The target is an M67 family peptidase from Pseudonocardiaceae, possibly a single domain of it.

Target sequence: MRGKSMFHLRADLVESIVAHARRDYPRKVCGQLLGLEGASPERYVPMANADDPAVQAYSWRFDPTEQLEVHRQALARGEVSLAAVHSHSRVPLRPMTDSGLPEAYPSPKDIEFMTLQPDIHFVIVALKGRDDTEPEVRSFCLTEAGEVAEDTLRVE

Starting minibinder sequence: MSRRGRRRRHLRWLKRFVKWQAYINDAIIAFAKEMGLDDFYKEGLELREEAKRARTIEEYEEWLRKFAKNLPKFWKHVKKDPELRRKWYESEQ

The two are predicted to dock like this:
Amino acid sequence: MRGKSMFHLRADLVESIVAHARRDYPRKVCGQLLGLEGASPERYVPMANADDPAVQAYSWRFDPTEQLEVHRQALARGEVSLAAVHSHSRVPLRPMTDSGLPEAYPSPKDIEFMTLQPDIHFVIVALKGRDDTEPEVRSFCLTEAGEVAEDTLRVE
Amino acid sequence: MSRRGRRRRHLRWLKRFVKWQAYINDAIIAFAKEMGLDDFYKEGLELREEAKRARTIEEYEEWLRKFAKNLPKFWKHVKKDPELRRKWYESEQ
């Protein structure tokens, strides 16, 4: 029996994340969940997707200047980043993909980014369309061995 | 949190953030080499070496300022040329 990491997330924060993802759909959005170290997130900070708008449906990244400012402001409040957040949209893919439906699971490129932020969680929201009534939200972390593991996500 | 504690946490965060940005810089280096963008290639290599040498808060913050200045120039250049834009997208896959 393997142990699972727990990640508690207030329902209103999930609602904020989903609203952000709907607003910019089909472009990927990104942001950070902030709070006291060792605690559950207290607030969601939506951030600009700093990739070229022409590829934002497929790619995301934080703006370095915005990221630095968010971090400095968080430290002033005694907070840290507890999770990075980004979204997946229905991608108008090459004709060979099975369904093109987004999955709230990290891509190989997302996993590369996760290895660069080993102490935080990664929350992914998948929307099958702007008005998806059942958005999929999942959370992941890195094990001590550097492998991707899914958290048990509790939305309360 | 004490001032010393905040400084240690800031340094730790900076190291990780610079490491993340340096991986983005590595992708730019590879692309610039392939597409013959000599100025971006040279600048990218210099940034890579500077990131490896950084140790202090001040050095990491200076690196980030340099990278933040360079990165928009790269995107603007790529966005203006449809062929570079297409090739960049292909390299991201």
């Amino acid at each position: 029996m393997r142990g699972k990491s727990m990640f508690h997330l207030r329902a209103d924060l999930v609602e904020s994340i989903v609203a952000h993802a709907r607003r910019d759909y089909p472009r990927k959005v990104c942001g950070q969940l902030l709070g006291l170290e060792g605690a559950s997130p207290e607030r969601y900070v939506p951030m600009a997707n700093a990739d070229d708008p022409a590829v934002q449906a497929y790619s995301w990244r934080f703006d370095p200047t915005e990221q630095l400012e968010v971090h400095r402001q968080a430290l002033a409040r005694g907070e840290v980043s507890l999770a990075a957040v980004h979204s997946h949209s229905r991608v108008p893919l090459r004709p060979m993909t099975d369904s093109g439906l987004p999955e709230a699971y990290p891509s190989p490129k997302d996993i590369e980014f996760m290895t660069l932020q080993p102490d935080i969680h990664f929350v992914i929201v998948a929307l099958k369309g702007r008005d998806d009534t059942e958005p999929e939200v999942r959370s992941f972390c890195l094990t001590e061995a550097g492998e991707v593991a899914e958290d048990t996500l509790r939305v309360e | 949190m004490s001032r010393r504690g905040r400084r240690r946490r800031h340094l730790r965060w900076l190291k990780r953030f610079v490491k993340w940005q340096a991986y983005i810089n590595d992708a730019i280096i590879a692309f610039a080499k392939e597409m013959g963008l000599d100025d971006f290639y040279k600048e990218g290599l210099e940034l890579r070496e500077e990131a490896k040498r950084a140790r202090t808060i001040e050095e990491y913050e200076e690196w980030l300022r340099k990278f933040a200045k360079n990165l928009p120039k790269f995107w603007k250049h790529v966005k203006k040329d449809p062929e570079l834009r297409r090739k960049w997208y292909e390299s991201e896959q």

All structures and binding effects described here were computed, not measured.

## Candidate 1: position 6

The first candidate had glycine in place of Arg6, a residue in the binder's first helix that only grazed the target's Leu75. Computed binding was essentially unchanged, so the starting design remained the parent, the best design so far and the basis for the next mutation. Glycine also grazed Leu75, suggesting that the long side chain had added little.

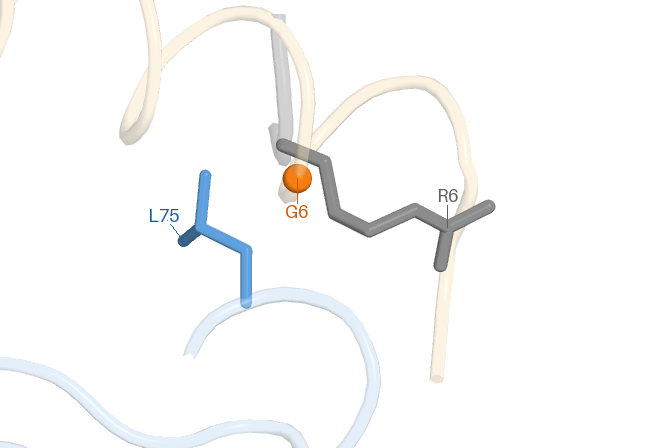
Glycine in place of Arg6 near target Leu75, with the old side chain in gray, the new residue in orange and target residues in blue. Only one of the repeated predictions is pictured each time, with dashes for its possible hydrogen bonds; the text goes by what most predictions agree on, which may be fewer bonds.

## Candidate 2: position 89

Leucine was put in place of Tyr89, which lay in helix 4 against the target's loop residues Val55 and Tyr58. The mutation was expected neither to help nor to hurt, and was not kept. Leucine lost Tyr58 but still touched Val55, so a smaller hydrophobic group may have sufficed.

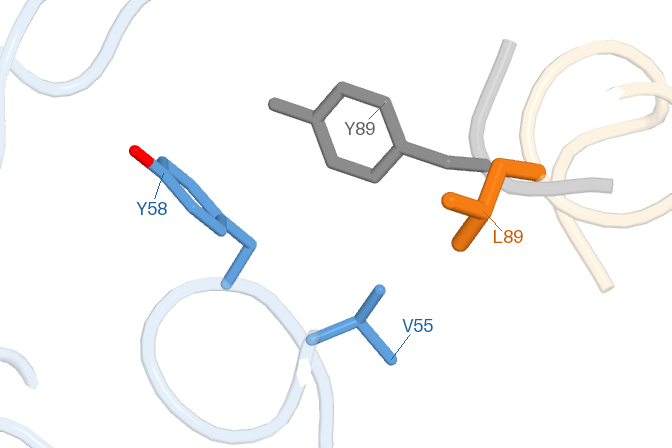
Leucine in place of Tyr89, with target Val55 and Tyr58.

## Candidate 3: positions 20 and 23

Helix 1 received glutamine in place of Trp20 and lysine in place of Tyr23. The tryptophan had rested against the target's Trp60, Phe62, Phe113, Leu116 and Gln117, and the tyrosine against Leu116. The modelled interface improved, and this candidate became the parent.

Gln20 retained Phe113 and Leu116, while Lys23 still met Leu116. The reduced packing did not explain the gain, and this comparison alone could not credit either mutation.

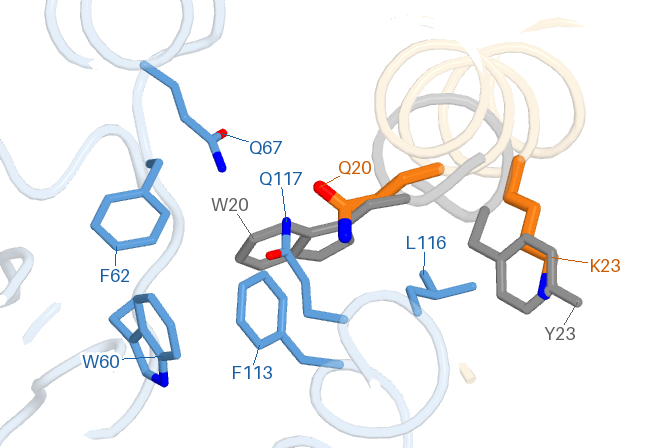
Glutamine in place of Trp20 and lysine in place of Tyr23, with target Trp60, Phe62, Gln67, Phe113, Leu116 and Gln117.

## Candidate 4: positions 16 and 61

This candidate combined alanine in place of Arg16, in helix 1, with tryptophan in place of Glu61, in helix 3. The old residues had formed salt bridges with the target's Asp119 and Arg72, respectively. It was expected to be a weaker binder and was set aside. No reliable bound arrangement emerged. Losing complementary charges was a plausible cause, but either mutation could have been responsible.

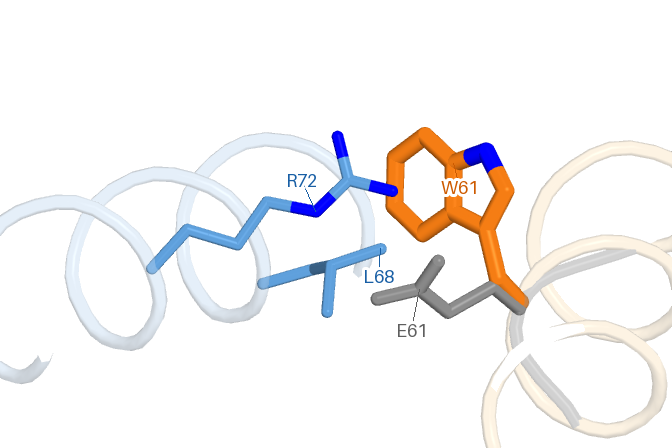
Tryptophan in place of Glu61, laid onto the parent's pose beside target Leu68 and Arg72.

## Candidate 5: position 13

Next came leucine in place of Trp13, whose rings reached from helix 1 to Gln67, Leu68 and His71 on a target helix. Computed binding went down, and the parent stayed. The candidate could not be placed on the target with confidence, so its contacts were unknown. Hydrophobic character alone was apparently no substitute for tryptophan's broad surface.

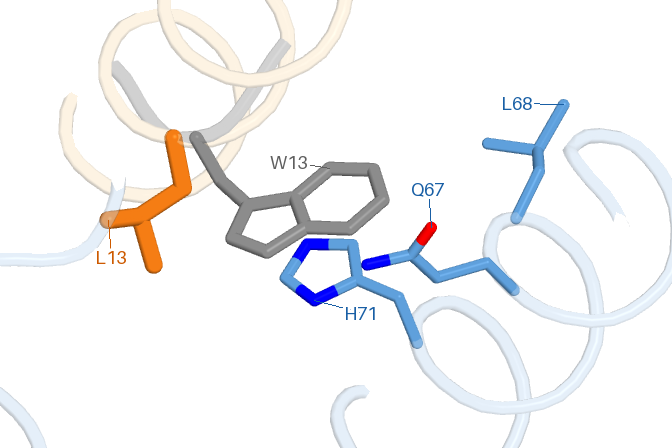
Leucine in place of Trp13, laid onto the parent's pose beside target Gln67, Leu68 and His71.

## Candidate 6: position 17

One helical turn along, glutamine stood in place of Phe17, which had leaned on the target's Pro64 and Gln67. This mutation was expected to hurt and was dropped. The bound pose was again uncertain, but a flexible, polar amide was probably a poor replacement for an aromatic face against proline's nonpolar ring.

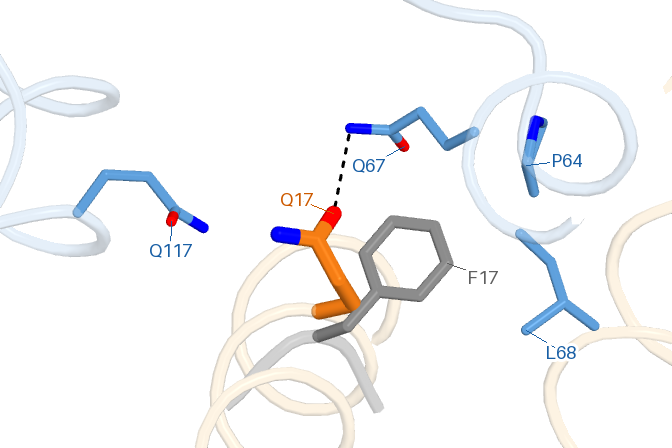
Glutamine in place of Phe17, with target Pro64, Gln67, Leu68 and Gln117.

## Candidate 7: positions 13 and 75

Glutamine in place of Trp13 was paired with aspartate in place of Trp75. Trp13 had touched the target's Gln67, Leu68 and His71, while Trp75, in helix 3, had lain against target Arg61. Computed binding held roughly level, and neither mutation was carried forward.

Gln13 hydrogen-bonded to the backbone of target Ser81, and Asp75 formed a salt bridge with Arg61. Elsewhere, the binder's Arg16 gained a backbone hydrogen bond with target Gln117, Phe17 traded target Pro64 for His71, and Gln20 left target Leu116 and hydrogen-bonded to Gln67. These new contacts may have offset the lost packing, so the result did not establish that either tryptophan was dispensable alone.

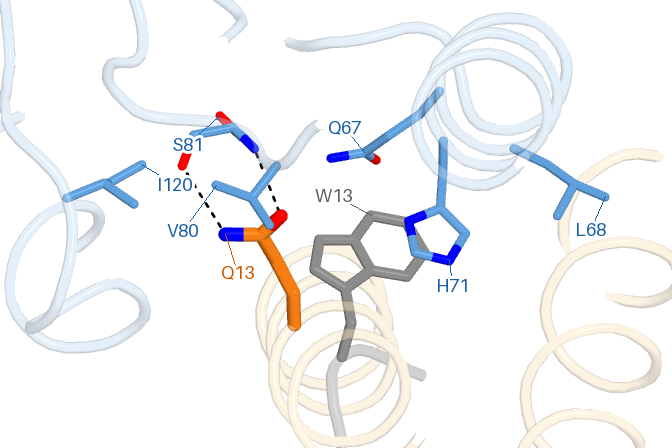
Glutamine in place of Trp13, with target Gln67, Leu68, His71, Val80, Ser81 and Ile120.

## Candidate 8: position 68

In helix 3, tyrosine went in place of Ala68, which had only brushed the target's Thr65. The modelled interface was about as good as before, and alanine stayed. Tyr68 reached target Pro64, but the binder's Leu71 lost that same contact and Glu92 lost its salt bridge to target Lys109. The gain and losses may have cancelled.

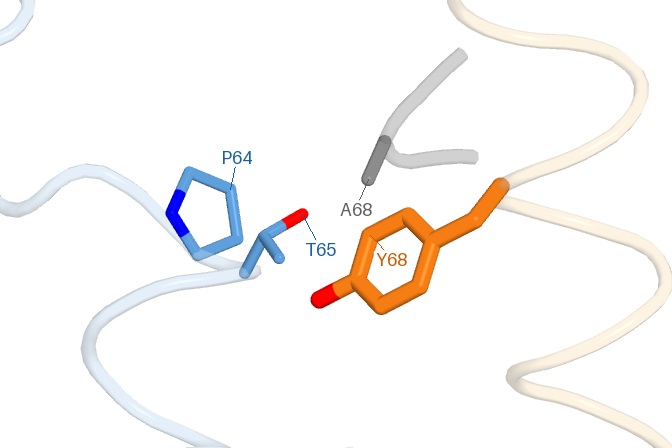
Tyrosine in place of Ala68, with target Pro64 and Thr65.

## Candidate 9: position 72

Arginine was put in place of the binder's Pro72, a helix 3 residue with no consistent partner on the target. The candidate was expected to be a stronger binder and became the parent. The new arginine formed a salt bridge with Asp63 in a target loop. Charge pairing was the likely benefit, although removing proline can also favor a helix.

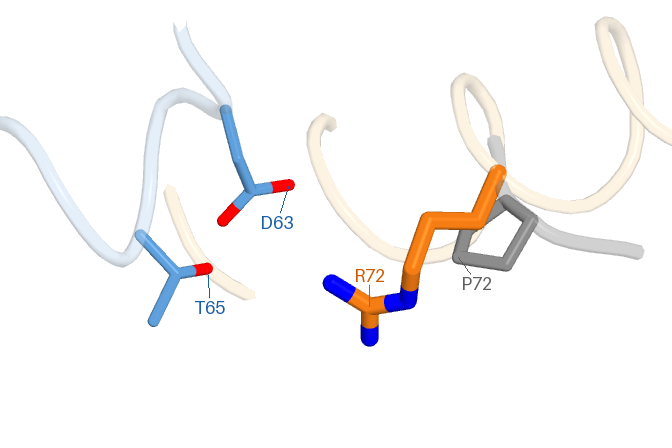
Arginine in place of Pro72, with target Asp63 and Thr65.

## Candidate 10: position 72

Methionine then stood in place of the binder's Arg72, the partner of target Asp63. The modelled interface deteriorated, so arginine was retained. Methionine, long and well suited to helices but uncharged, made no lasting contact with the target. This supported the inference that arginine's charge mattered, beyond the removal of proline.

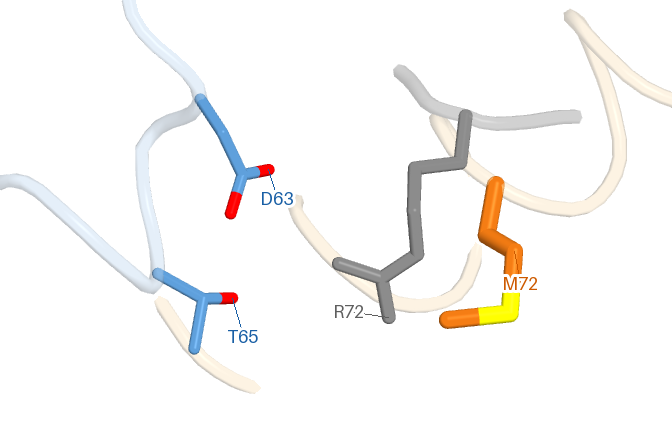
Methionine in place of binder Arg72, with target Asp63 and Thr65.

## Candidate 11: positions 61 and 72

The binder received tryptophan in place of Glu61 and threonine in place of Arg72. Glu61 had paired with the target's own Arg72, and the binder's Arg72 with target Asp63. Computed binding went down sharply, and the candidate was discarded. It had no dependable pose. Removing both charge pairs probably contributed, though the cost could not be divided between the mutations.

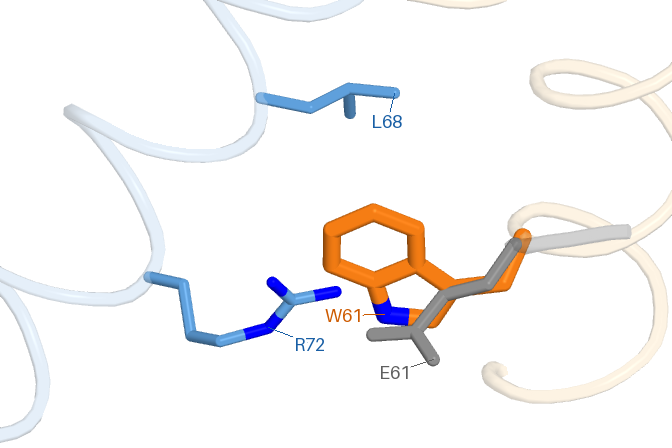
Tryptophan in place of Glu61, with target Leu68 and Arg72.

## Candidate 12: position 79

Glycine went in place of Lys79, which had rested in helix 3 against the target's loop residue Asp52. Computed binding went up greatly, making this the new parent.

Gly79 only skimmed target Asp52 and Ala54, while the binder's Arg72 gained a hydrogen bond to target Thr65. Removing the side chain may have let the helix settle more comfortably against the target, but the contacts did not fully explain so large a change.

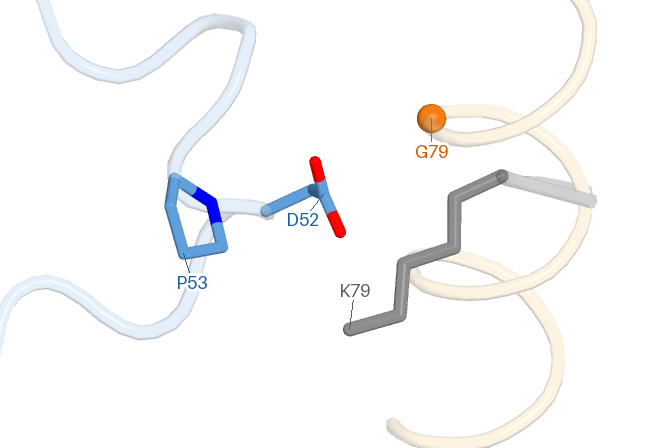
Glycine in place of Lys79, with target Asp52 and Pro53.

## Candidate 13: position 27

This candidate had arginine in place of Ala27, a helix 1 residue without regular target contact. It was expected to bind about as well as the parent, which was retained. Arg27 only just reached target Glu112, suggesting that nearby opposite charges offered little without a settled salt bridge.

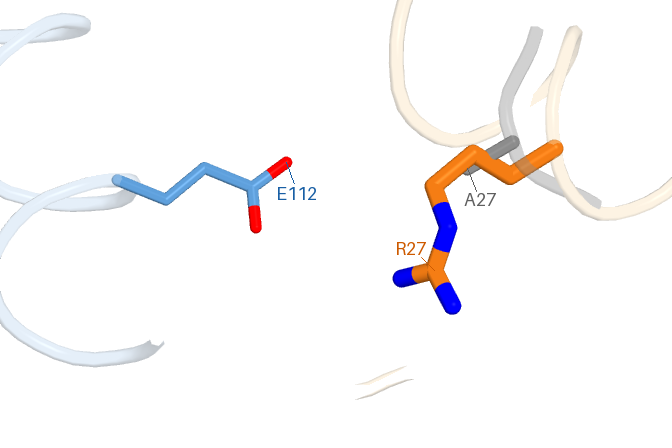
Arginine in place of Ala27, with target Glu112.

## Candidate 14: position 23

Tyrosine returned in place of Lys23, which lay against target Leu116. Computed binding hardly moved, and lysine stayed. Tyrosine met Leu116 too, so either a ring or lysine's hydrocarbon stem seemed adequate. This pointed to Gln20 as the source of the gain in candidate 3, although the parent had since changed elsewhere.

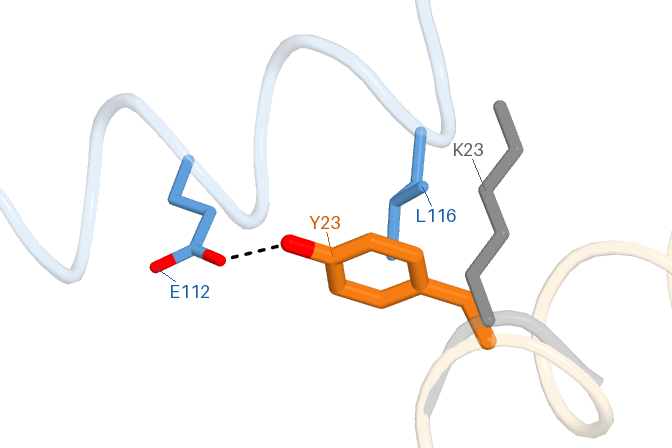
Tyrosine in place of Lys23, with target Glu112 and Leu116.

## Candidate 15: position 13

Tyrosine was put in place of Trp13, which in this parent covered the target's Leu68 and His71 and hydrogen-bonded to His71. The candidate was expected to be a much weaker binder and was not kept. Tyr13 still touched His71 but lost the hydrogen bond and Leu68, and the binder's Gln20 lost its hydrogen bond to the backbone of target Leu116. The smaller ring apparently could not span the same patch, and it lacked the compensating contacts seen in candidate 7.

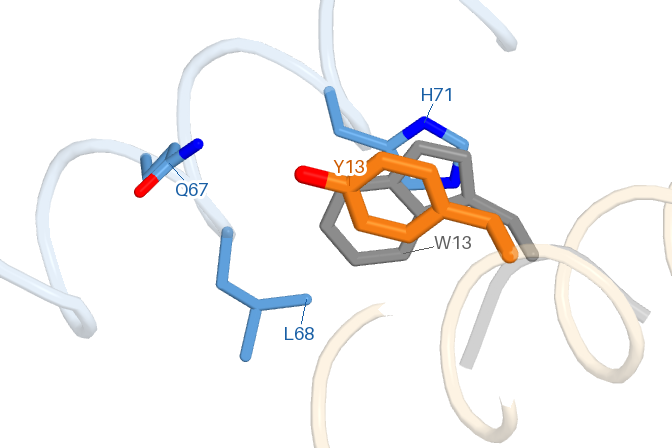
Tyrosine in place of Trp13, with target Gln67, Leu68 and His71.

## What the predictions favored

Candidate 12 was the best overall and was expected to be a far stronger binder than the start. It carried Gln20, Lys23, Arg72 and Gly79.

Final sequence: MSRRGRRRRHLRWLKRFVKQQAKINDAIIAFAKEMGLDDFYKEGLELREEAKRARTIEEYEEWLRKFAKNLRKFWKHVGKDPELRRKWYESEQ

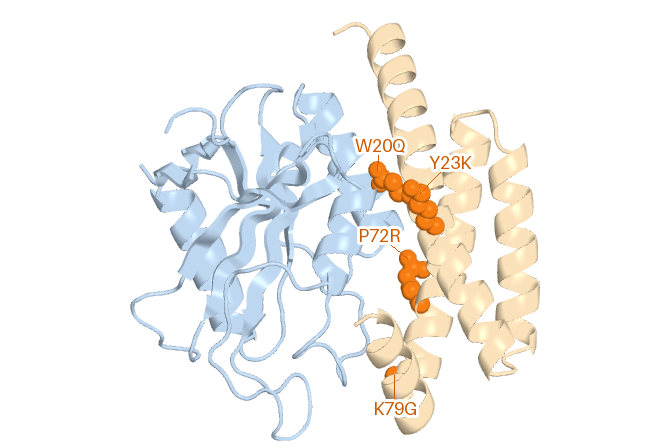
The final complex, with the target in pale blue, the binder in pale orange and side chains that differ from the start as orange spheres.

The predictions favored large aromatic side chains against the target helix running from Pro64 to Leu75, with the binder's Trp13 over Leu68 and His71 and its Phe17 over Pro64 and Gln67. They also favored complementary charges, most clearly arginine at binder position 72 facing target Asp63 and Thr65. An acid at position 61, facing target Arg72, looked worth preserving, though it was never changed alone. Less bulk appeared preferable at positions 20 and 79, with glutamine reaching the backbone of target Leu116 and glycine beside the target's Asp52 loop.

Binder positions 6, 23, 27, 68 and 89 tolerated the alternatives tried, with no clear predicted benefit. The predictions argued against leucine or tyrosine at 13, glutamine at 17, methionine at 72, lysine at 79, and paired mutations that stripped away salt bridges.